# Side-chain changes in a nanobody modelled against α-SNAP

The helical site on α-SNAP (N-ethylmaleimide sensitive fusion protein attachment protein alpha, isoform CRA_c) mixes methionine, leucine and alanine with glutamate, arginine and lysine. A binder must therefore cover nonpolar surface while accommodating charges of both signs close by. The binder here is a nanobody of 124 residues. All structures, and every judgement that a change strengthens, weakens or preserves binding, come from computation and not from measurement.

Target sequence: MDTSGKQAEAMALLAEAERKVKNSQSFFSGLFGGSSKIEEACEIYARAANMFKMAKNWSAAGNAFCQAAQLHLQLQSKHDAATCFVDAGNAFKKADPQEAINCLMRAIEIYTDMGRFTIAAKHHISIAEIYETELVDVEKAIAHYEQSADYYKGEESNSANLSG

Starting nanobody: QVQLVESGGGLVQAGDSLTLSCAASGRTSGILANGWFRQHPGKEREFVASITVRLGSTYYADSVKGRFTISRDDVKNMVYLQMNSLKPEDTAVYYCAAIVLLDEDNPDDRYAYWGQGTQVTVSS

Structure prediction before any mutation:
């Protein structure tokens, strides 16, 4: 695997994404729709993140996904921002478990604001698994499993049938 | 078109700190990003850290995050790698890298330039 080549290309993509963000703020871009350049930057940050992932550089991948997430928030694209925060959390999972939890909490906040409670509950389970396996903190793992169950509160009778 | 010269390597003890420097010369106005890579004996070169020129965003390899810090001095055309809490596994030849855009109208026309490397040896 050519990991140094992929990571050098990721460096180049990160610089390109920043150029597009900077260019979206120019006078002429404001006249001709600068949000298109920010949308391109989001895609480029995600490409860079995936190249870091392919090279197994998990922290750099997570950080690049966080950049894409923040740009999606600028675009008011909440679903895409939450998706990128989940991707960041998944990338950080083994390399920086606390940062993974931080990113997943950001996604949960967004999904909760959108009324997407089932998907928020699934990410609480992901956080619980990180506490259990990576941080070995059973008490916090249980707390997050219980918060997931609280999101399913209105389906407690149905949940008991499904889990049983 | 861009020349990169690393300095600051040497022999240190585990737990010590060391600062690597990289001087850029030539057509430096096209530099978009700087980075550090390292090569352990018998292994391929691996990424250590990078910094973008415009926003100063930094990215680190998992093995060095929290211990190493990359920075730039734009006035001096210098890139630094501050290495704290050094471990024997940090022993490697460290290479400075730069991503250079040759044509502003063609962002695909970009190239990576590399220094010749500086040896860092961390003994227990």
């Amino acid at each position: 695997m050519d990991t140094s080549g992929k990571q050098a290309e990721a460096m180049a993509l990160l610089a390109e994404a920043e150029r597009k963000v900077k260019n979206s703020q120019s006078f002429f871009s404001g006249l001709f729709g600068g949000s298109s350049k920010i949308e391109e930057a989001c895609e480029i940050y995600a490409r860079a993140a995936n190249m870091f992932k392919m090279a197994k550089n998990w922290s750099a991948a997570g950080n690049a996904f966080c950049q894409a997430a923040q740009l999606h928030l600028q675009l008011q694209s909440k679903h895409d921002a939450a998706t990128c925060f989940v991707d960041a959390g998944n990338a950080f999972k083994k390399a920086d478990p606390q940062e993974a939890i931080n990113c997943l909490m950001r996604a949960i906040e967004i999904y909760t604001d959108m009324g997407r409670f089932t998907i928020a509950a699934k990410h609480h389970i992901s956080i619980a698994e990180i506490y259990e396996t990576e941080l070995v903190d059973v008490e916090k793992a249980i707390a997050h499993y219980e918060q997931s169950a609280d999101y399913y509160k209105g389906e407690e009778s149905n949940s008991a049938n499904l889990s049983g | 078109q861009v020349q990169l010269v690393e300095s600051g390597g040497g022999l240190v003890q585990a737990g010590d700190s060391l600062t690597l420097s990289c001087a850029a010369s030539g057509r430096t106005s096209g530099i978009l990003a700087n980075g550090w890579f390292r090569q352990h004996p018998g292994k391929e070169r691996e990424f250590v850290a990078s910094i973008t020129v415009r926003l100063g965003s930094t990215y680190y390899a998992d093995s060095v995050k929290g211990r190493f810090t990359i920075s730039r001095d734009d006035v001096k055309n210098m890139v630094y790698l501050q290495m704290n809490s050094l471990k024997p596994e940090d022993t490697a030849v460290y290479y400075c890298a730069a991503i250079v855009l040759l044509d502003e109208d063609n962002p695909d026309d970009r190239y990576a330039y590399w220094g010749q490397g500086t040896q860092v040896t961390v003994s227990s």

Residues are numbered sequentially along each chain, not by an antibody scheme. Every change is made in the binder, and each trial is compared with the template, meaning the best design up to that point.

## The binder over target Met11 and Leu14

Trial 1 makes S57W+Y59E in CDR2. Ser57 hydrogen-bonds to target Glu18, and Tyr59 rests on target Leu14, Ala60, Asn63 and Ala64. After these changes, the binder is predicted to bind far more loosely. No reliable complex is obtained, so the new contacts are unknown. A carboxylate on a largely nonpolar patch and a bulky indole in place of serine are both plausible causes, and the trial does not separate them.

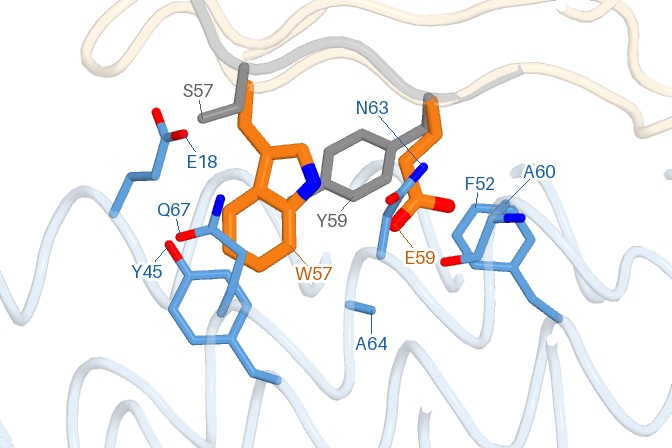
S57W+Y59E laid onto the template's pose, with old side chains in gray, new ones in orange and target residues, including Glu18, Ala60, Asn63 and Ala64, in blue. In every panel, a dashed line is a polar contact in that particular model; the discussion ignores those that don't recur across predictions.

Trial 2 makes S50N at a CDR2 serine that sits against target Met11. Predicted binding is much worse than that of the template. The variant has no dependable pose. Asparagine is larger than serine, and its amide would probably find neither room nor hydrogen-bond partners against the methionine.

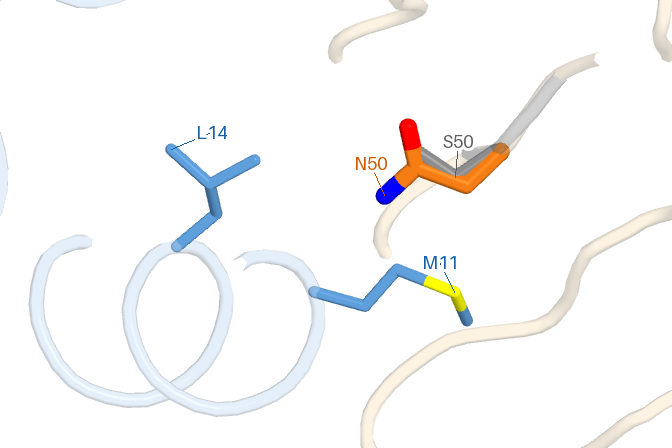
S50N laid onto the template's pose, beside target Met11 and Leu14.

Trial 3 makes I99P in CDR3, where the isoleucine covers target Met11 and Ala12. Computed affinity for the target decreases sharply. The binder cannot be placed with confidence. Proline offers less nonpolar reach and restricts the backbone, so it may both uncover the patch and distort the base of the loop.

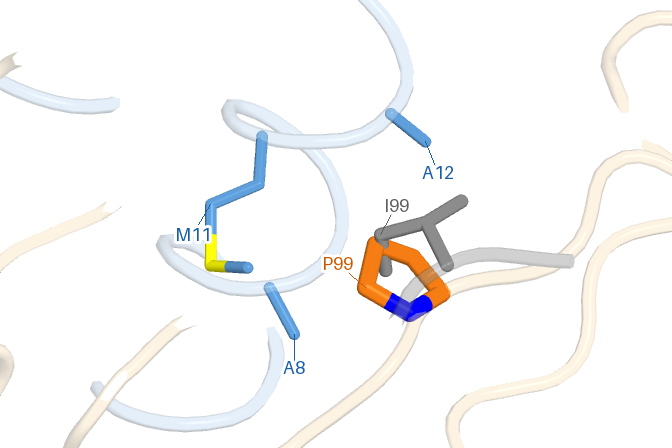
I99P with target Ala8, Met11 and Ala12.

Trial 4 combines G35E+S50G. Gly35 in CDR1 only grazes target Met11, while Ser50 lies against it. Predicted affinity stands far below that of the template. Again no credible pose emerges. Glu35 could force a charge against the methionine and Gly50 could leave a gap beside it, but neither is tested alone. The starting design remains the template.

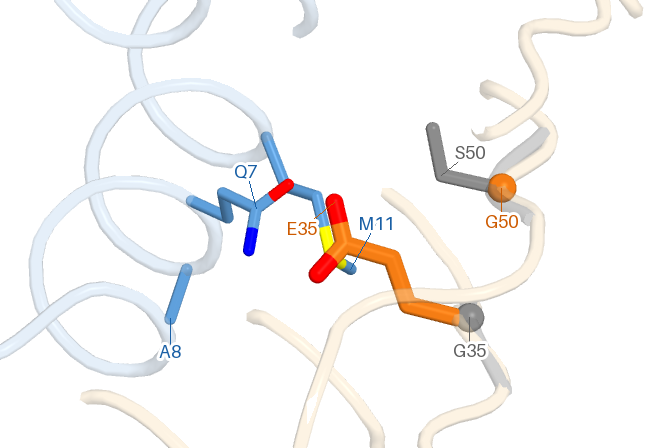
G35E+S50G laid onto the template's pose, near target Gln7, Ala8 and Met11.

## CDR3 and CDR1 along the target's first helix

Trial 5 makes R110N in CDR3. Arg110 forms salt bridges with target Glu9 and Glu16 and lies across Ala12 between them. This variant's modelled binding is weaker than the template's. Asn110 keeps only a faint contact with Ala12. The short, neutral amide apparently gives up both charge pairing and surface coverage without supplying a replacement.

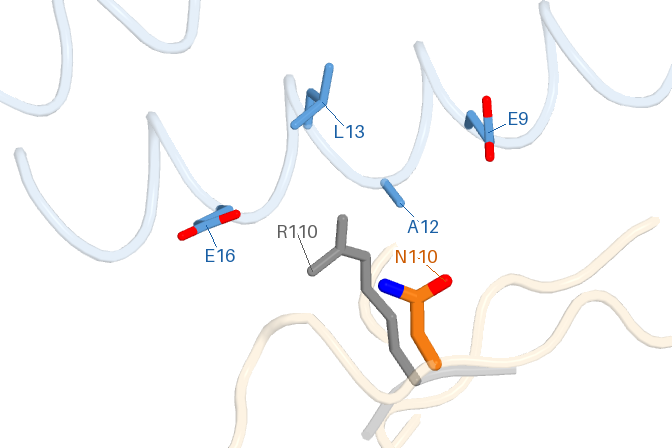
R110N with target Glu9, Ala12, Leu13 and Glu16.

Trial 6 makes L32G in CDR1, where the leucine just brushes target Ala15 and Arg19. Bearing this substitution, the binder is predicted to bind the target more strongly. Gly32 itself only skims Ala15, and the gains appear elsewhere: binder Leu101 settles onto target Ala15 and Arg19, and binder Arg54 onto Glu18. Removing a poorly engaged leucine may let the neighbouring loops approach the helix. L32G is carried forward.

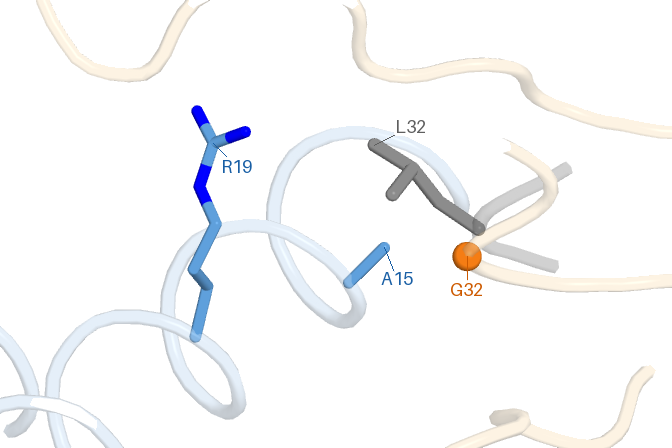
L32G with target Ala15 and Arg19.

Trial 7 makes R110Y. In the current template, Arg110 contacts target Ala12 and pairs with Glu16. After this change, the binder is expected to bind more tightly. Tyr110 lies over target Ala8, Glu9 and Ala12 and hydrogen-bonds to the Glu9 backbone. Binder Ala33, Tyr59 and Leu101 gain contacts with target Met11, Phe52 and Ala12, respectively, while binder Phe37 leaves Ala8.

Both asparagine and tyrosine remove the charge at this position, so their opposite outcomes suggest that covering the helix matters more than the salt bridge. Alanines leave a flat surface that suits a ring. R110Y joins the template.

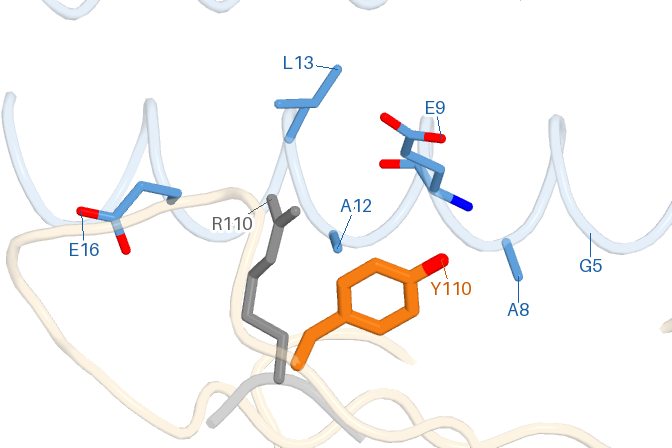
R110Y with target Ala8, Glu9, Ala12 and Glu16.

## From target Ala8 to Lys22

Trial 8 makes S57L, replacing the serine that hydrogen-bonds to target Glu18. Predicted binding is on par with that of the template. Leu57 trades that bond for contact with target Gln67. The backbone of binder Arg54 gains a hydrogen bond to Glu18, and binder Glu44 reaches target Met1. These gains may offset the loss, and the serine's bond appears replaceable. The template keeps Ser57.

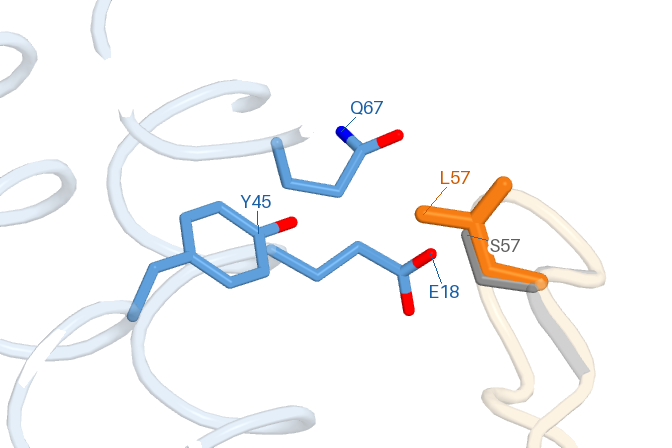
S57L with target Glu18, Tyr45 and Gln67.

Trial 9 makes I99F, where Ile99 now spans target Ala8, Met11 and Ala12. With the template as reference, computed affinity falls steeply. Phe99 retains Ala8 and Met11 but loses Ala12. Binder Ala33 comes off Met11, and binder Phe37 off Ser4 and Gln7. New contacts elsewhere, including backbone hydrogen bonds from binder Arg45 to target Ser4 and from Arg54 to Glu18, do not compensate. The ring probably shifts the binder on the helix, which suggests that shape matters here as well as hydrophobicity.

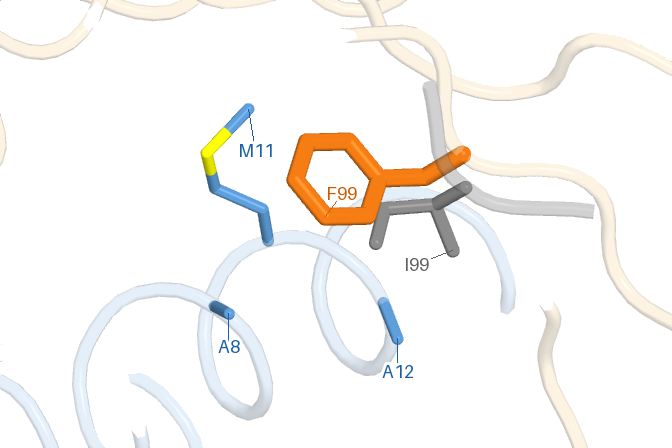
I99F with target Ala8, Met11 and Ala12.

Trial 10 combines R54I+E104D. Arg54 in CDR2 lies against target Glu18 and Arg19, while Glu104 in CDR3 contacts Arg19 and hydrogen-bonds to target Asn23. Predicted affinity stands above that of the template. Ile54 keeps Glu18 and Arg19 and adds Lys22, whereas Asp104 makes no lasting contact. The backbone of binder Leu102 gains a hydrogen bond to Arg19, although binder Asp105 comes close to the like charges of target Glu16 and Glu40.

Isoleucine can rest on the aliphatic stems of arginine and lysine without bringing another positive charge to them. That is a plausible benefit, but the gain belongs to the pair, and both changes are carried forward.

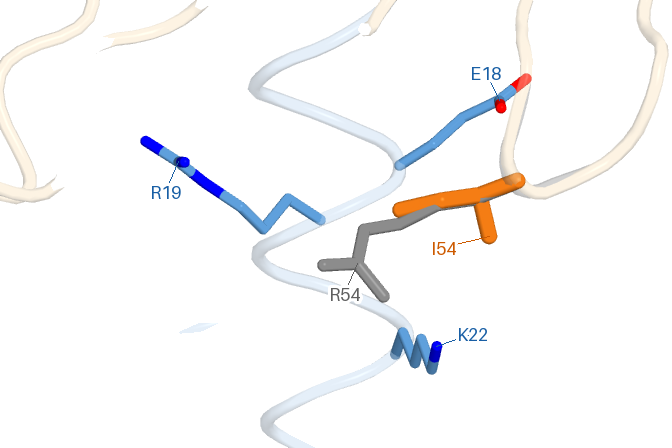
R54I with target Glu18, Arg19 and Lys22.

Trial 11 makes G56R at a CDR2 glycine in marginal contact with target Glu18. The variant's modelled binding matches the template's. Arg56 is equally peripheral and forms no salt bridge, probably because its side chain faces solvent. A nearby opposite charge does not guarantee a pairing, and the change is not retained.

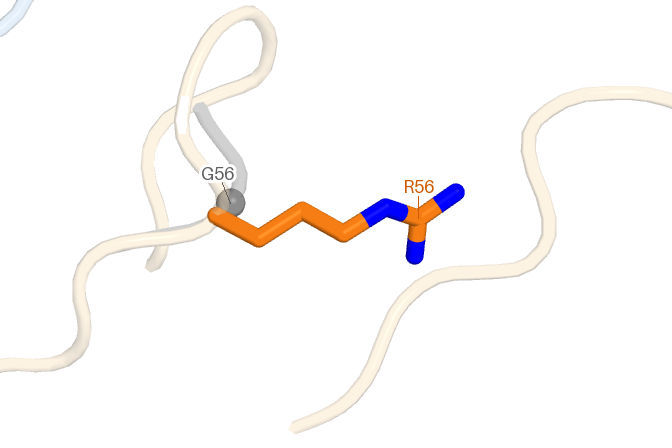
G56R, with no target residue close enough to be drawn.

## The binder's loops over target Ala15 and its neighbours

Trial 12 makes S50K, again at the serine against target Met11. With this substitution, the binder is expected to bind far less strongly. No trustworthy pose results. Lysine would have to fit a long chain and bury a charge beside the methionine. Together with S50N, this suggests a confined space with little tolerance for larger polar residues.

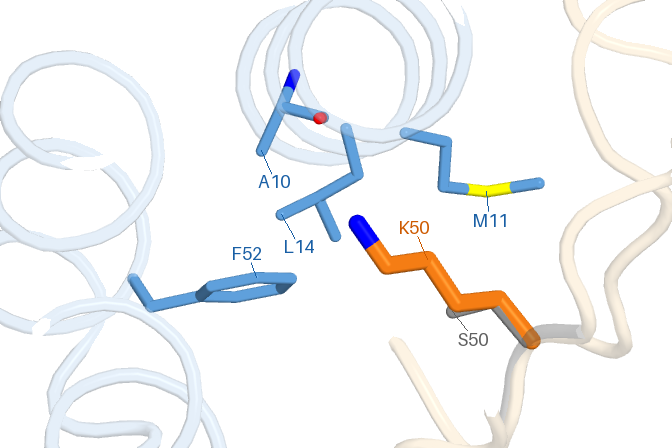
S50K laid onto the template's pose, near target Ala10, Met11, Leu14 and Phe52.

Trial 13 makes Y59M. Tyr59 now covers target Leu14, Phe52, Ala60, Asn63 and Ala64. After this change, the binder is predicted to bind more loosely. Met59 loses Phe52 but keeps the other contacts, and binder Phe47 picks up target Asn57. A flexible, narrow side chain seems to fill this broad patch less well than a flat ring.

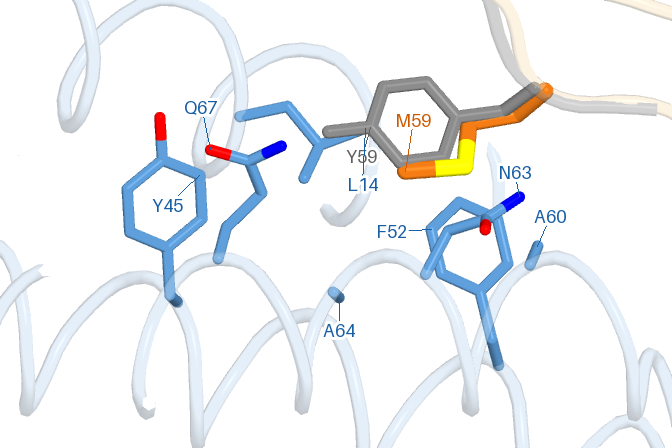
Y59M with target Leu14, Phe52, Ala60, Asn63 and Ala64.

Trial 14 makes T52H in CDR2. Thr52 contacts target Leu14 and Glu18 and hydrogen-bonds to the glutamate. Computed binding is far worse than that of the template. His52 still touches both residues and also reaches Met11, but the hydrogen bond disappears, and binder Tyr59 loses target Phe52. Threonine offers a methyl group and a hydroxyl in a small volume, which suits adjacent leucine and glutamate. The larger imidazole probably disturbs both the bond and the surrounding fit.

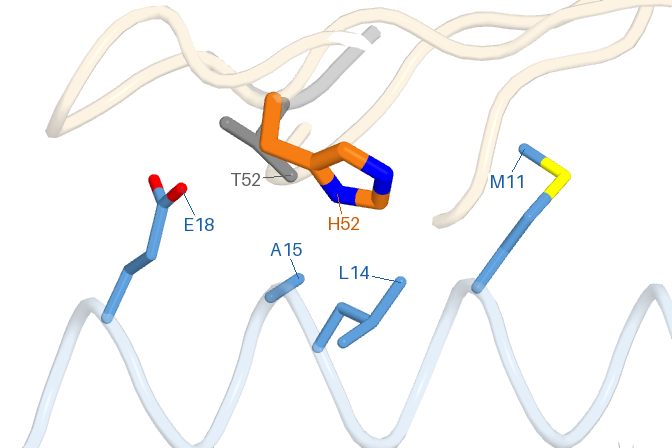
T52H with target Met11, Leu14, Ala15 and Glu18.

Trial 15 combines I99D+L101Y in CDR3. Ile99 covers target Ala8, Met11 and Ala12, and Leu101 continues over Ala12, Ala15 and Arg19. Predicted affinity decreases greatly relative to the template. Asp99 retains only Ala12, hydrogen-bonding to its backbone, and Tyr101 retains only Arg19. Among other shifts, binder Phe37 moves from target Met11 to Ala8, binder Tyr110 reaches Ala15, and binder Glu44 and Arg45 lose target Asp2 and Ser4. The pair likely breaks up a continuous nonpolar cover on the helix, though the share of each change is unresolved.

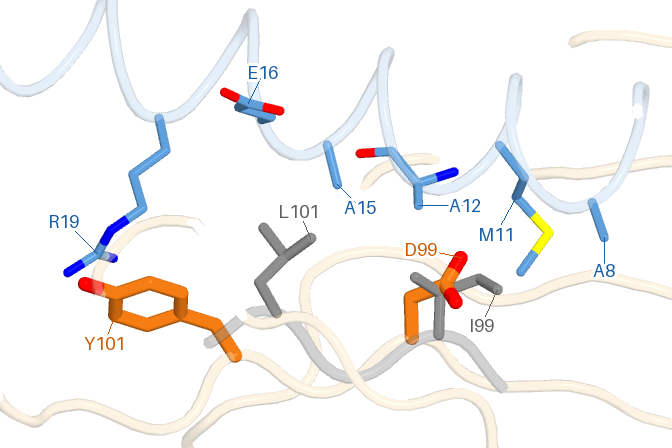
I99D+L101Y with target Ala8, Met11, Ala12, Ala15 and Arg19.

Trial 16 makes Y59L, at the tyrosine spanning target Leu14, Phe52, Ala60, Asn63 and Ala64. Modelled affinity stands far below that of the template. Leu59 keeps Phe52 but loses Ala64, and binder Lys65 no longer rests on target Ser59. These modest losses do not explain the size of the drop. Methionine and leucine each miss a different part of the patch, which suggests that the tyrosine's breadth is needed to cover all of it.

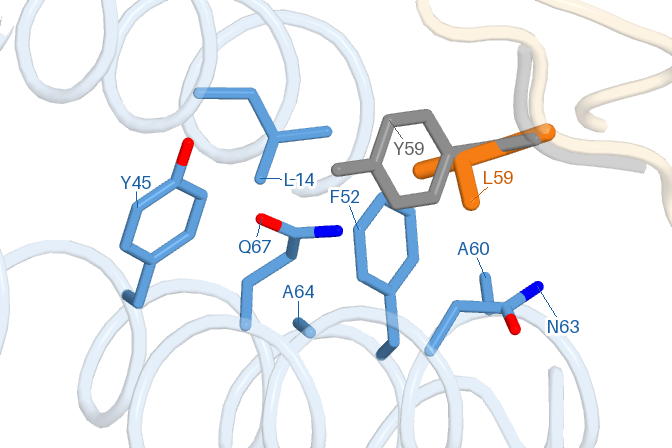
Y59L with target Leu14, Phe52, Ala60, Asn63 and Ala64.

Trial 17 makes G32K, where Gly32 only skims target Ala15. This variant's predicted binding is level with the template's. Lys32 makes the same faint contact and may turn its flexible chain toward solvent. The earlier gain at this position thus seems to reflect removal of leucine more than a need for glycine. The template keeps Gly32.

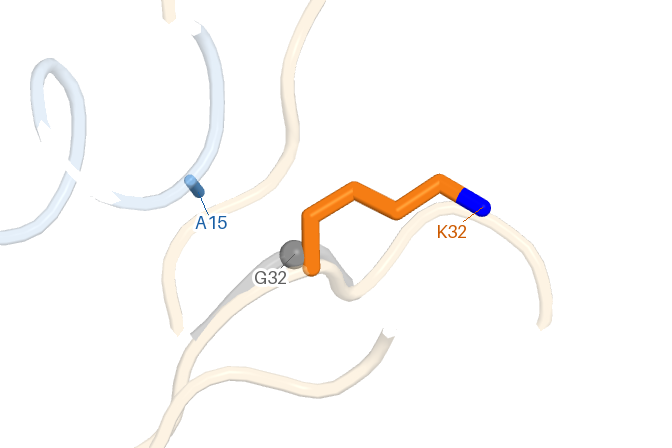
G32K with target Ala15.

## The resulting interface

The best design is the one from trial 10, carrying L32G+R54I+E104D+R110Y. It is predicted to bind far better than the starting design, and its interface is modelled with confidence.

Final sequence: QVQLVESGGGLVQAGDSLTLSCAASGRTSGIGANGWFRQHPGKEREFVASITVILGSTYYADSVKGRFTISRDDVKNMVYLQMNSLKPEDTAVYYCAAIVLLDDDNPDDYYAYWGQGTQVTVSS

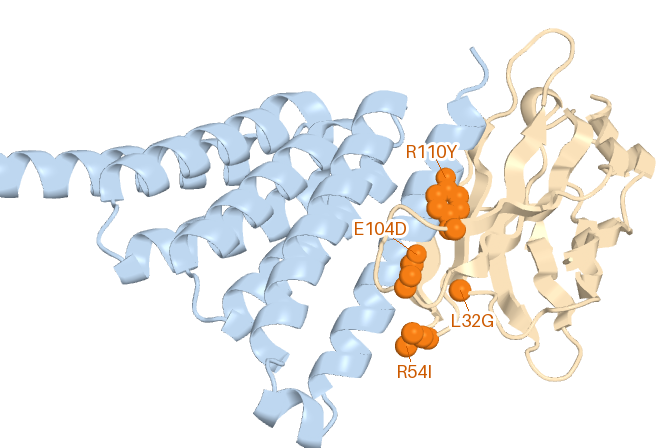
The whole final complex, with the target in pale blue, the binder in pale orange and side chains that differ from the start as orange spheres.

The predictions favor a close, mostly nonpolar cover over target Ala8, Met11, Ala12 and Ala15. Binder Ile99 and Leu101 supply aliphatic surface, Tyr110 adds a flat ring, and Ala33, Phe37, Phe47 and a small Ser50 surround Met11. On the adjoining patch, the broad aromatic Tyr59 is preferred to methionine or leucine, with binder Asp62 and Lys65 making polar contacts to target Ser59 and Asp96 beyond it.

At target Glu18, the models favor a compact hydrogen-bond donor at binder position 52, supported by the Leu55 backbone. Beside target Arg19 and Lys22, they favor nonpolar Ile54, although it is tested only together with Asp104. Positions 56 and 57 tolerate arginine and leucine, respectively, and position 32 accepts glycine or lysine.

The changes to avoid, on these predictions, are larger polar or charged residues at position 50, proline or phenylalanine at 99, histidine at 52, a short amide at 110, a return to leucine at 32 and loss of the ring at 59. Despite its many charges, this site appears to reward fitted surface coverage more than charge pairing.